# Fitting a minibinder to a ferredoxin

The binder covers a loop and a neighboring helix on its target, a putative 2Fe-2S ferredoxin from Sphingomonadales. This surface mixes nonpolar side chains with acidic ones. All structures and binding changes here come from computation, not from experiment.

Target sequence: MPKVTYRPVNGDAITVDAFPDMTLMEIALCNDIPGIVGLCGGICSCATCHVYIDDAWVARLPQPTGEERDMVDGLDNARPTSRLGCQVTVTDALDGLVVEVAEEA

Starting binder: NPMIDLFVQIAMRYIRRRHPGFHMSEGELREFVERVVRRVGSTKEMELLMEVIEELEEFIAANQ

A model of the two together, with the target as the first chain:
């Protein structure tokens, strides 16, 4: 099972096991990761699953769709590494993925 | 239970990817997930999801 590490805004990093092909949002919800809420259920209409991908991993992820980019671009705390966690599927190739949980805007 | 909807979505995607010839309606899958959740009771959500997937695999094996 791939492992994912979440760094919350407050508190220690949390490393959890993921079932393959879960999204970062689904993994976070199933493991009660602070700061990830998922209000829209993963339909890319809110930013409650906003994360920053660790620099070591950014190049390994597929590029976001235009819809995700538009949503992220509207956030006050967007960074070049911003992704919506509902749009990032964790595969075995991403074992060890590290993300920072974004502060709710 | 807000986790039921999430588990159903995850399980439907799991079946499509891992068992493409197996057919189960969303309604049937929801009932299946609800029965497992009710039986297992209060535990960590990830452990509950893994139990759902394990029992789903057993169900699929028994019905193919």
């Amino acid at each position: 099972m791939p492992k994912v590490t979440y760094r919350p805004v407050n508190g220690d990093a949390i490393t959890v096991d993921a079932f393959p092909d879960m999204t970062l949002m689904e993994i976070a919800l199933c493991n009660d990761i602070p700061g990830i809420v998922g209000l829209c259920g993963g339909i890319c209409s809110c930013a409650t699953c906003h994360v920053y991908i660790d620099d070591a991993w950014v190049a390994r992820l597929p590029q976001p769709t235009g819809e995700e980019r538009d949503m992220v671009d509207g956030l006050d705390n967007a960074r070049p590494t911003s992704r919506l966690g509902c749009q990032v599927t964790v595969t075995d190739a991403l074992d060890g993925l590290v993300v920072e949980v974004a502060e709710e805007a | 239970n807000p986790m039921i909807d999430l588990f159903v979505q995850i399980a439907m995607r799991y079946i499509r990817r891992r068992h493409p010839g197996f057919h189960m309606s969303e309604g049937e899958l929801r009932e299946f997930v609800e029965r497992v959740v009710r039986r297992v009771g209060s535990t960590k959500e990830m452990e509950l999801l893994m139990e759902v997937i394990e029992e789903l695999e057993e169900f699929i094996a028994a019905n193919q």

The target loop carries F19, D21 and M22, while the helix carries E26, L29 and C30, with D32 just beyond. The 64-residue binder meets them with its first and third helices. Each mutant is built on, and compared with, the best design so far.

## 1. R13S

Binder R13 forms a salt bridge with target E26 and hydrogen-bonds to the backbone of target D21. Is predicted binding worse or better with R13S? Worse. Serine hydrogen-bonds to E26, and binder R17 takes over arginine's old contacts but gives up its own salt bridge to D21. One arginine apparently cannot serve both acids as well.

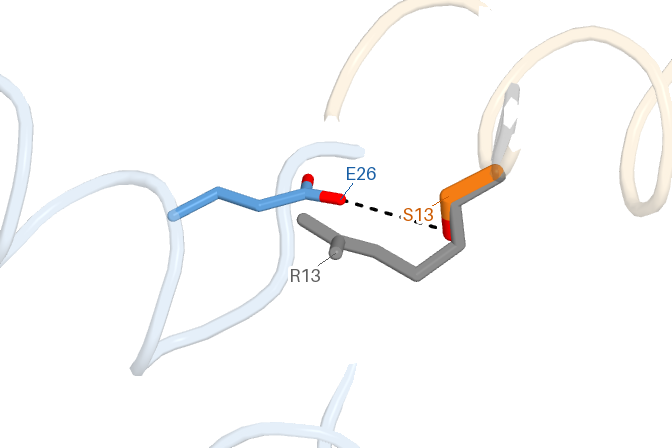
R13S near target E26, with the old binder overlaid on the new pose, the old side chain gray, the new one orange and the target blue. Each close-up shows one of several predicted models, with close polar atoms joined by dashes; the text counts only contacts that most of the models share.

## 2. I10N and M46Y

Binder I10 rests against target E26. Binder M46 nestles among target A18, F19 and M22, and its backbone hydrogen-bonds to that of C30. With I10N and M46Y, does the modelled grip change? Yes, it weakens sharply, and no reliable pose emerges. Added polarity at 10 or bulk at 46 could be responsible.

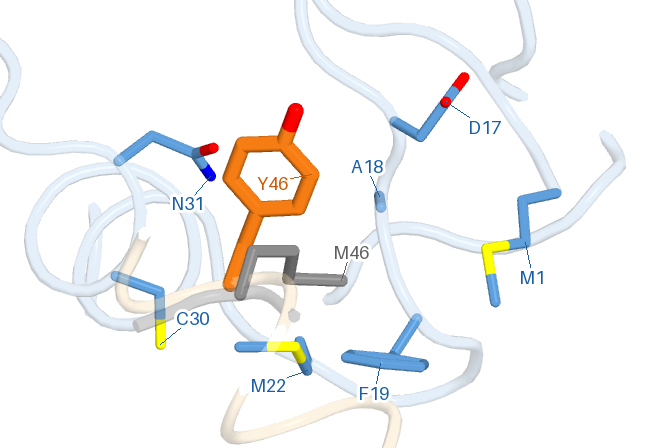
M46Y with target A18, F19, M22 and C30.

## 3. L6E

Binder L6 lies against target L29. Would L6E disrupt predicted binding? Yes, severely, leaving the binder's placement uncertain. Putting a charge against leucine, near acidic target E26, is probably costly.

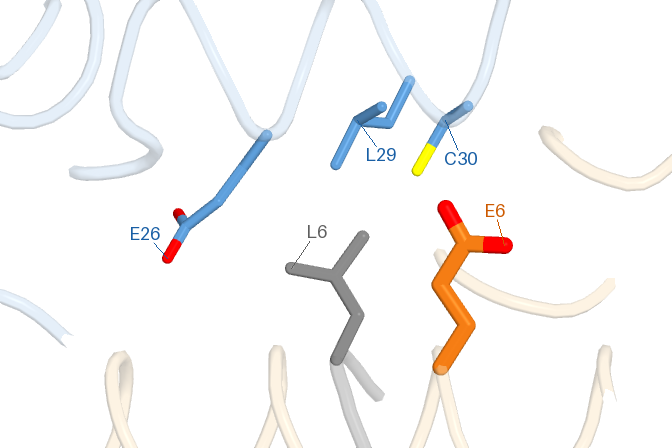
L6E with target E26, L29 and C30.

## 4. I10H and E45M

Binder I10 contacts target E26, while binder E45 touches target C30 and sits near the like-charged D32. Do I10H and E45M make predicted binding worse or better? Much worse, with no dependable pose. Both failures involving position 10 introduce a polar group there, though neither isolates it.

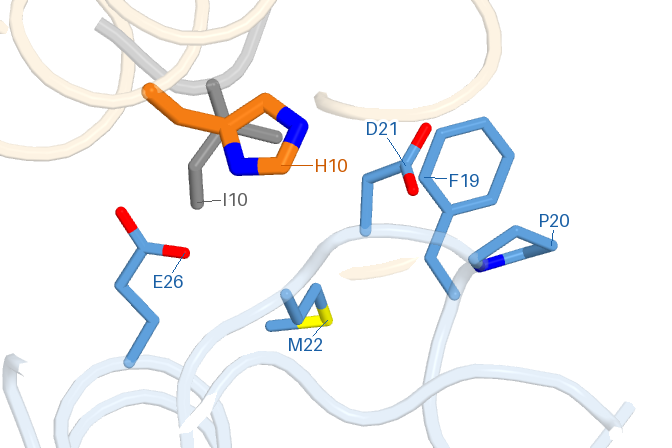
I10H with target M22 and E26.

## 5. R13N and M50V

Binder R13 links target D21 and E26, and binder M50 covers target M1 and F19. With R13N and M50V, is the predicted hold any different? Yes, it loosens. Asparagine only grazes E26, valine keeps just F19, and binder R17 shifts as it does with R13S. Losing R13 may be explanation enough.

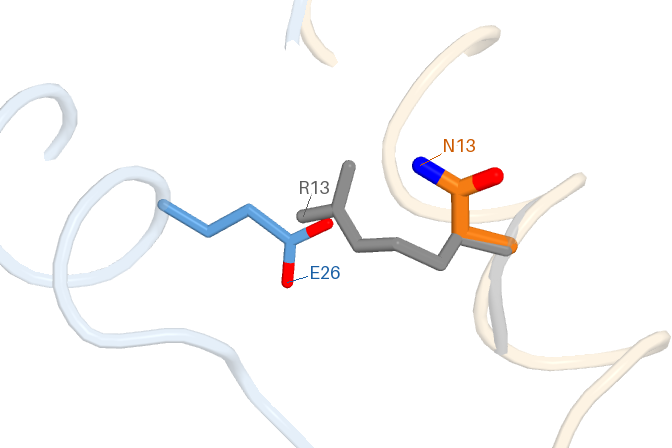
R13N near target E26, with the old binder overlaid on the new pose.

## 6. F7V and R17Y

Binder F7 brushes target C30, and binder R17 pairs with target D21. Would F7V and R17Y disrupt modelled binding? Yes, greatly, and no trustworthy pose remains. The pair removes a positive charge and shrinks a side chain that may support the binder's fold, so either could matter.

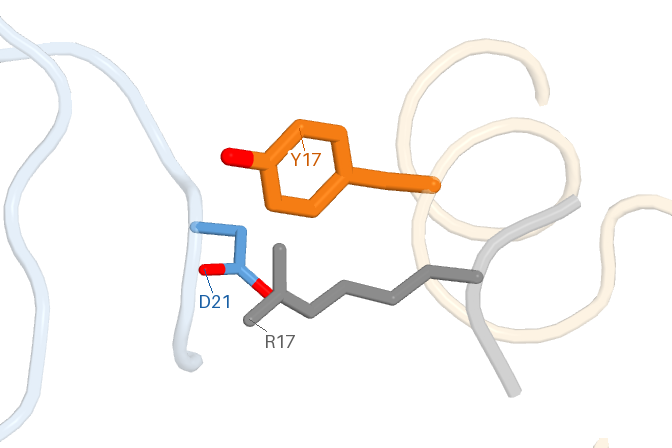
R17Y with target D21.

## 7. Y14E

Binder Y14 leans on target F19. Is predicted binding worse or better with Y14E? Neither; it is about the same. Glutamate skims target F19 and P20, and binder R17 loses D21. The contacts do not explain this tolerance, but the tyrosine ring seems dispensable.

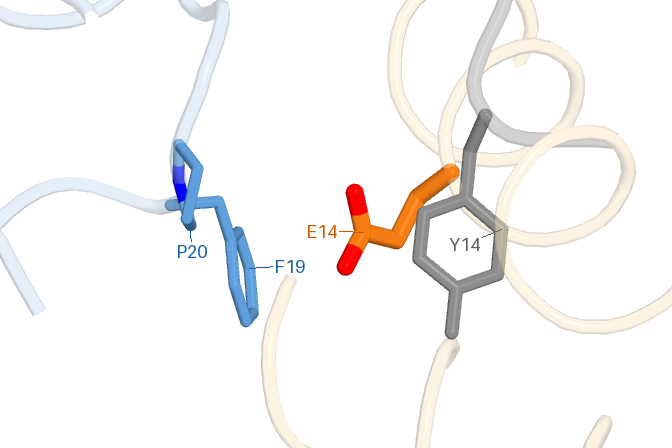
Y14E with target F19 and P20.

## 8. E45K and I53M

Binder E45 lies on target C30 beside acidic D32, and binder I53 touches target F19. With E45K and I53M, does the modelled hold change? Yes, it tightens, and both mutations are carried forward. Lysine keeps C30, forms a salt bridge with D32 and hydrogen-bonds to the backbone of target L29, while methionine keeps F19. Turning repulsion into attraction is a plausible cause, although I53M may contribute.

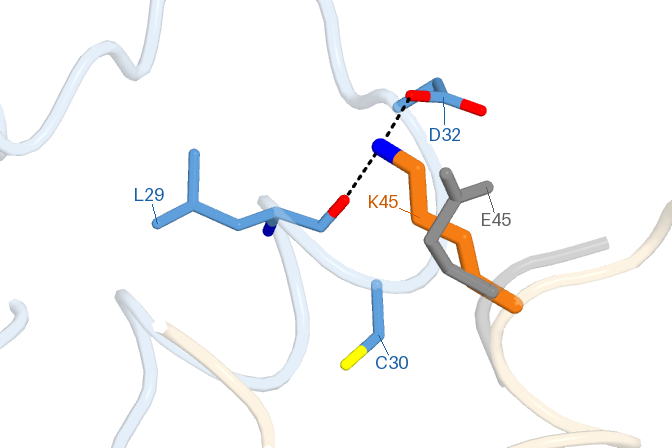
E45K with target L29, C30 and D32.

## 9. Y14L

Binder Y14 still sits against target F19. Would Y14L disrupt predicted binding? No, it enhances it, and L14 joins the best design so far. Leucine contacts target F19 and D21. Binder R17 regains the D21 salt bridge it lost in the preceding mutant, binder R18 hydrogen-bonds to the backbone of target P20, and binder L49 reaches F19. A compact nonpolar side chain may let its neighbors settle closer.

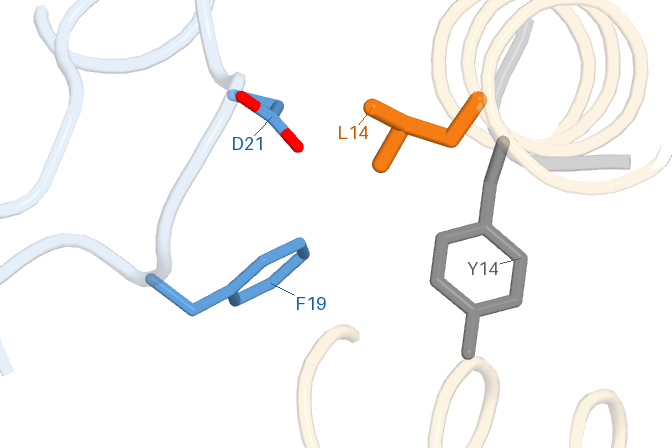
Y14L with target F19 and D21.

## 10. R13H and R17N

Binder R13 and R17 form salt bridges with target E26 and D21, respectively. Is predicted binding worse or better with R13H and R17N? Far worse. Histidine hydrogen-bonds to E26, but asparagine hardly reaches D21. Losing both charge pairs probably leaves this acidic patch poorly matched.

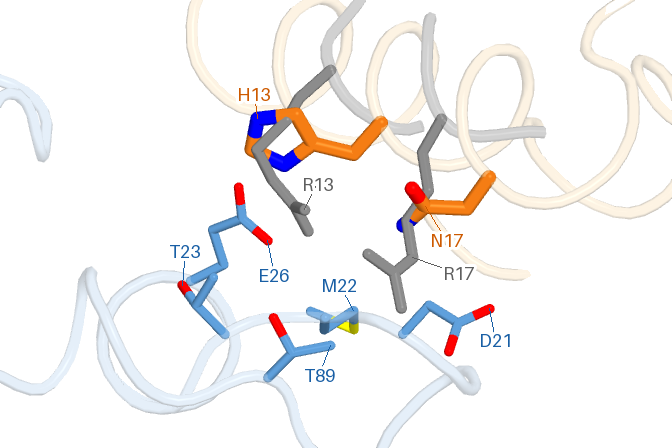
R13H and R17N with target D21 and E26.

## 11. I10L and M46L

Binder I10 meets target E26, and binder M46 fits among target A18, F19, M22 and C30. With I10L and M46L, does the predicted grip differ? Yes, it drops steeply, and the pose becomes unreliable. Both replacements are nonpolar, which suggests that exact shape matters at one or both positions.

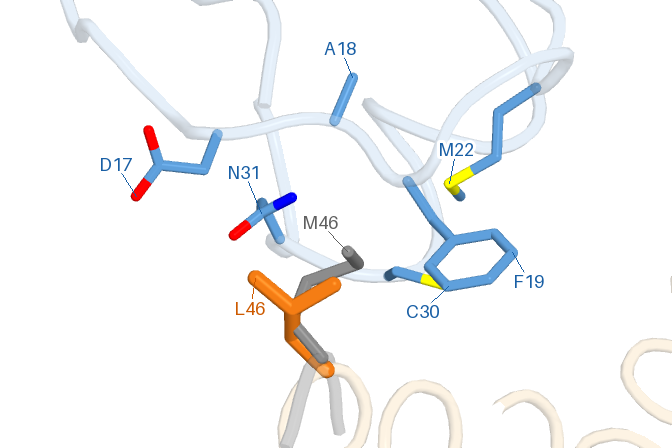
M46L with target A18, F19, M22 and C30.

## 12. L14F and K45I

Binder L14 touches target F19 and D21, while binder K45 engages target L29, C30 and D32. Would L14F and K45I disrupt modelled binding? Yes, badly. Phenylalanine retains only F19 and isoleucine only C30. Losing lysine's polar bonds and restoring a ring at 14 may both hurt.

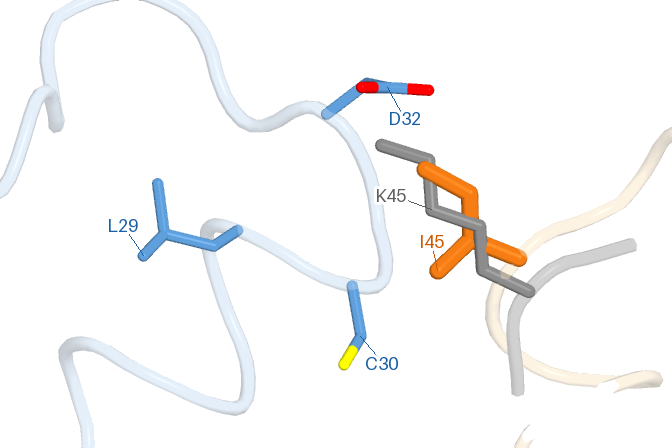
K45I with target L29, C30 and D32.

## 13. R17Q and R18Y

Binder R17 and R18 both pair with target D21, and R18 also bonds to the backbone of target P20. Is predicted binding worse or better with R17Q and R18Y? Worse. Glutamine makes no lasting contact, and tyrosine hydrogen-bonds to D21. That neutral bond seems a poor substitute for the salt bridges.

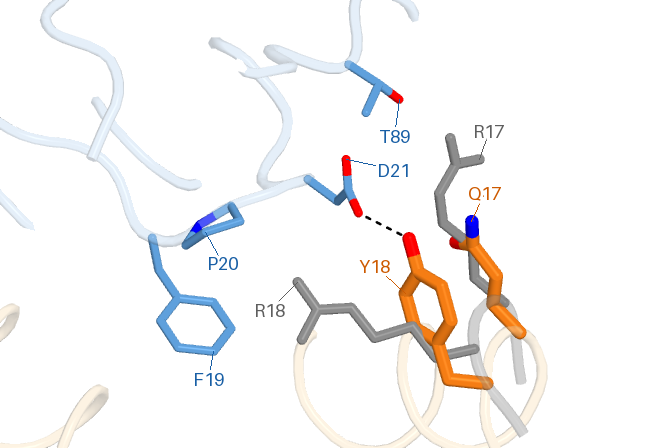
R17Q and R18Y with target F19, P20 and D21.

## 14. Q9R and E31R

Binder Q9 lightly touches target M25 and G41, while binder E31, on the second helix, has no stable target contact. With Q9R and E31R, does the modelled hold change? Yes, it slackens. R9 forms a salt bridge with target E26 and bonds to the G41 backbone, and R31 stays uninvolved. Binder L14, R18 and L49 lose contacts with the target loop, perhaps outweighing those gains.

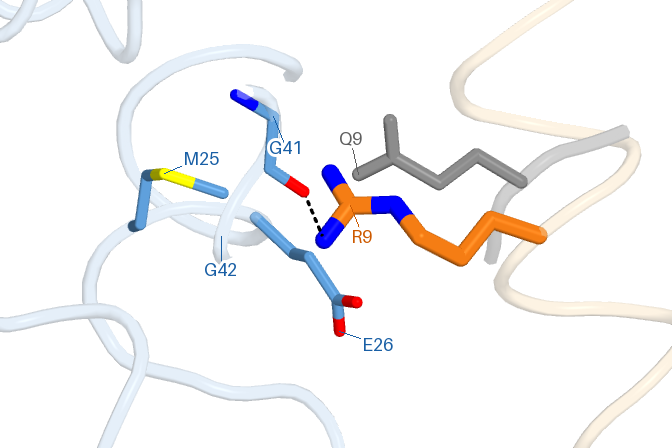
Q9R with target M25, E26 and G41.

## 15. L14R

Binder L14 rests on target F19 and D21. Would L14R disrupt predicted binding? Yes. Arginine keeps F19 and bonds to the backbone of target P20, but binder R18 loses that same bond and binder R17 loses its salt bridge. The longer side chain may displace its neighbors.

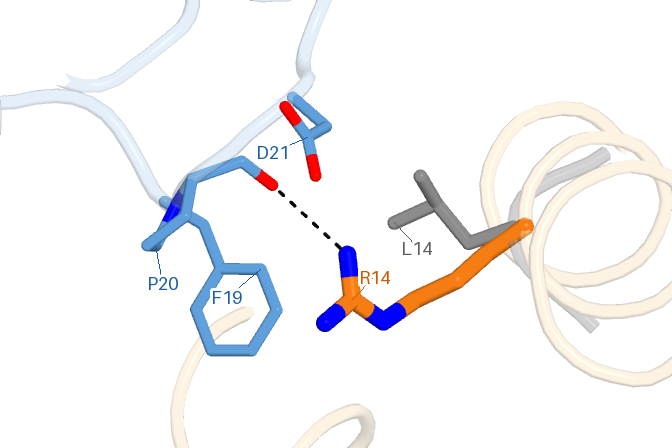
L14R with target F19, P20 and D21.

## 16. Q9R

Binder Q9 sits at the fringe, by target M25 and G41. Is predicted binding worse or better with Q9R alone? Much worse. Arginine now only skims target E26 and G41, while binder L14 and R17 lose target D21. It may unsettle the first helix, though the contacts do not show why adding E31R softens the loss.

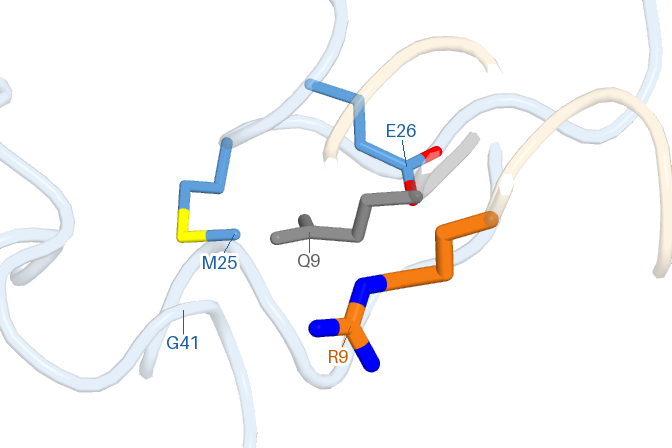
Q9R with target M25, E26 and G41.

## 17. L49F

Binder L49 contacts target F19 and M22. With L49F, is the predicted hold any different? Yes, it strengthens, and F49 is kept. The ring spans target M22 and C30, and binder I10 and L14 now also reach M22. The larger side chain probably fills out the nonpolar center of the interface.

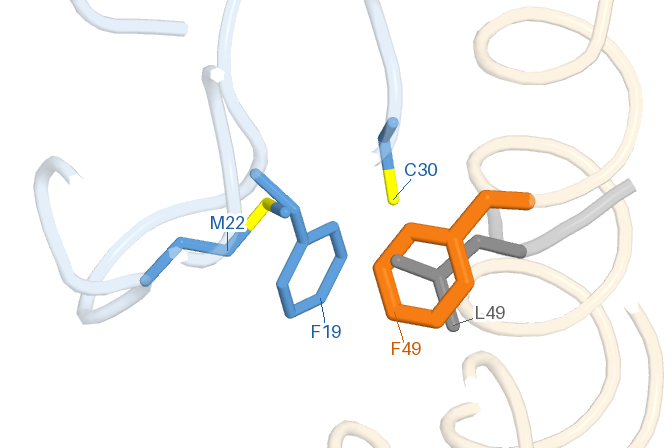
L49F with target F19, M22 and C30.

## What this target wants

The best design overall carries Y14L, E45K, L49F and I53M. It has a confidently modelled interface and is predicted to bind far better than the starting binder.

Final binder: NPMIDLFVQIAMRLIRRRHPGFHMSEGELREFVERVVRRVGSTKKMELFMEVMEELEEFIAANQ

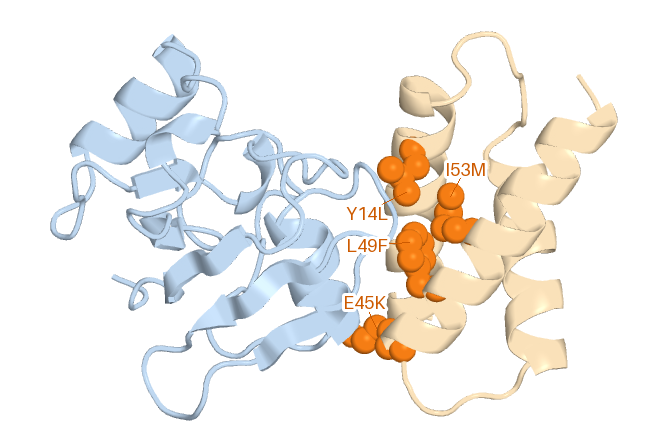
The final complex, with the target pale blue, the binder pale orange and the changed side chains as orange spheres.

The predictions favor a well-fitted nonpolar center. Binder L6 meets target L29, while binder I10, L14, M46, F49, M50 and M53 collectively cover target F19, M22 and C30. Leucine does best among the residues tried at 14, and phenylalanine beats leucine at 49. I10 and M46 look worth keeping, although they are only ever changed alongside another position.

Around that center, the predictions favor long, positive side chains facing the target's acids: binder R13 for E26, R17 and R18 for D21, and K45 for D32. They argue against replacing these with neutral residues, placing an acid at binder position 6, or adding arginine at 9 or 14. Positive charge appears to help only where it reaches a partner without disturbing the surrounding fit.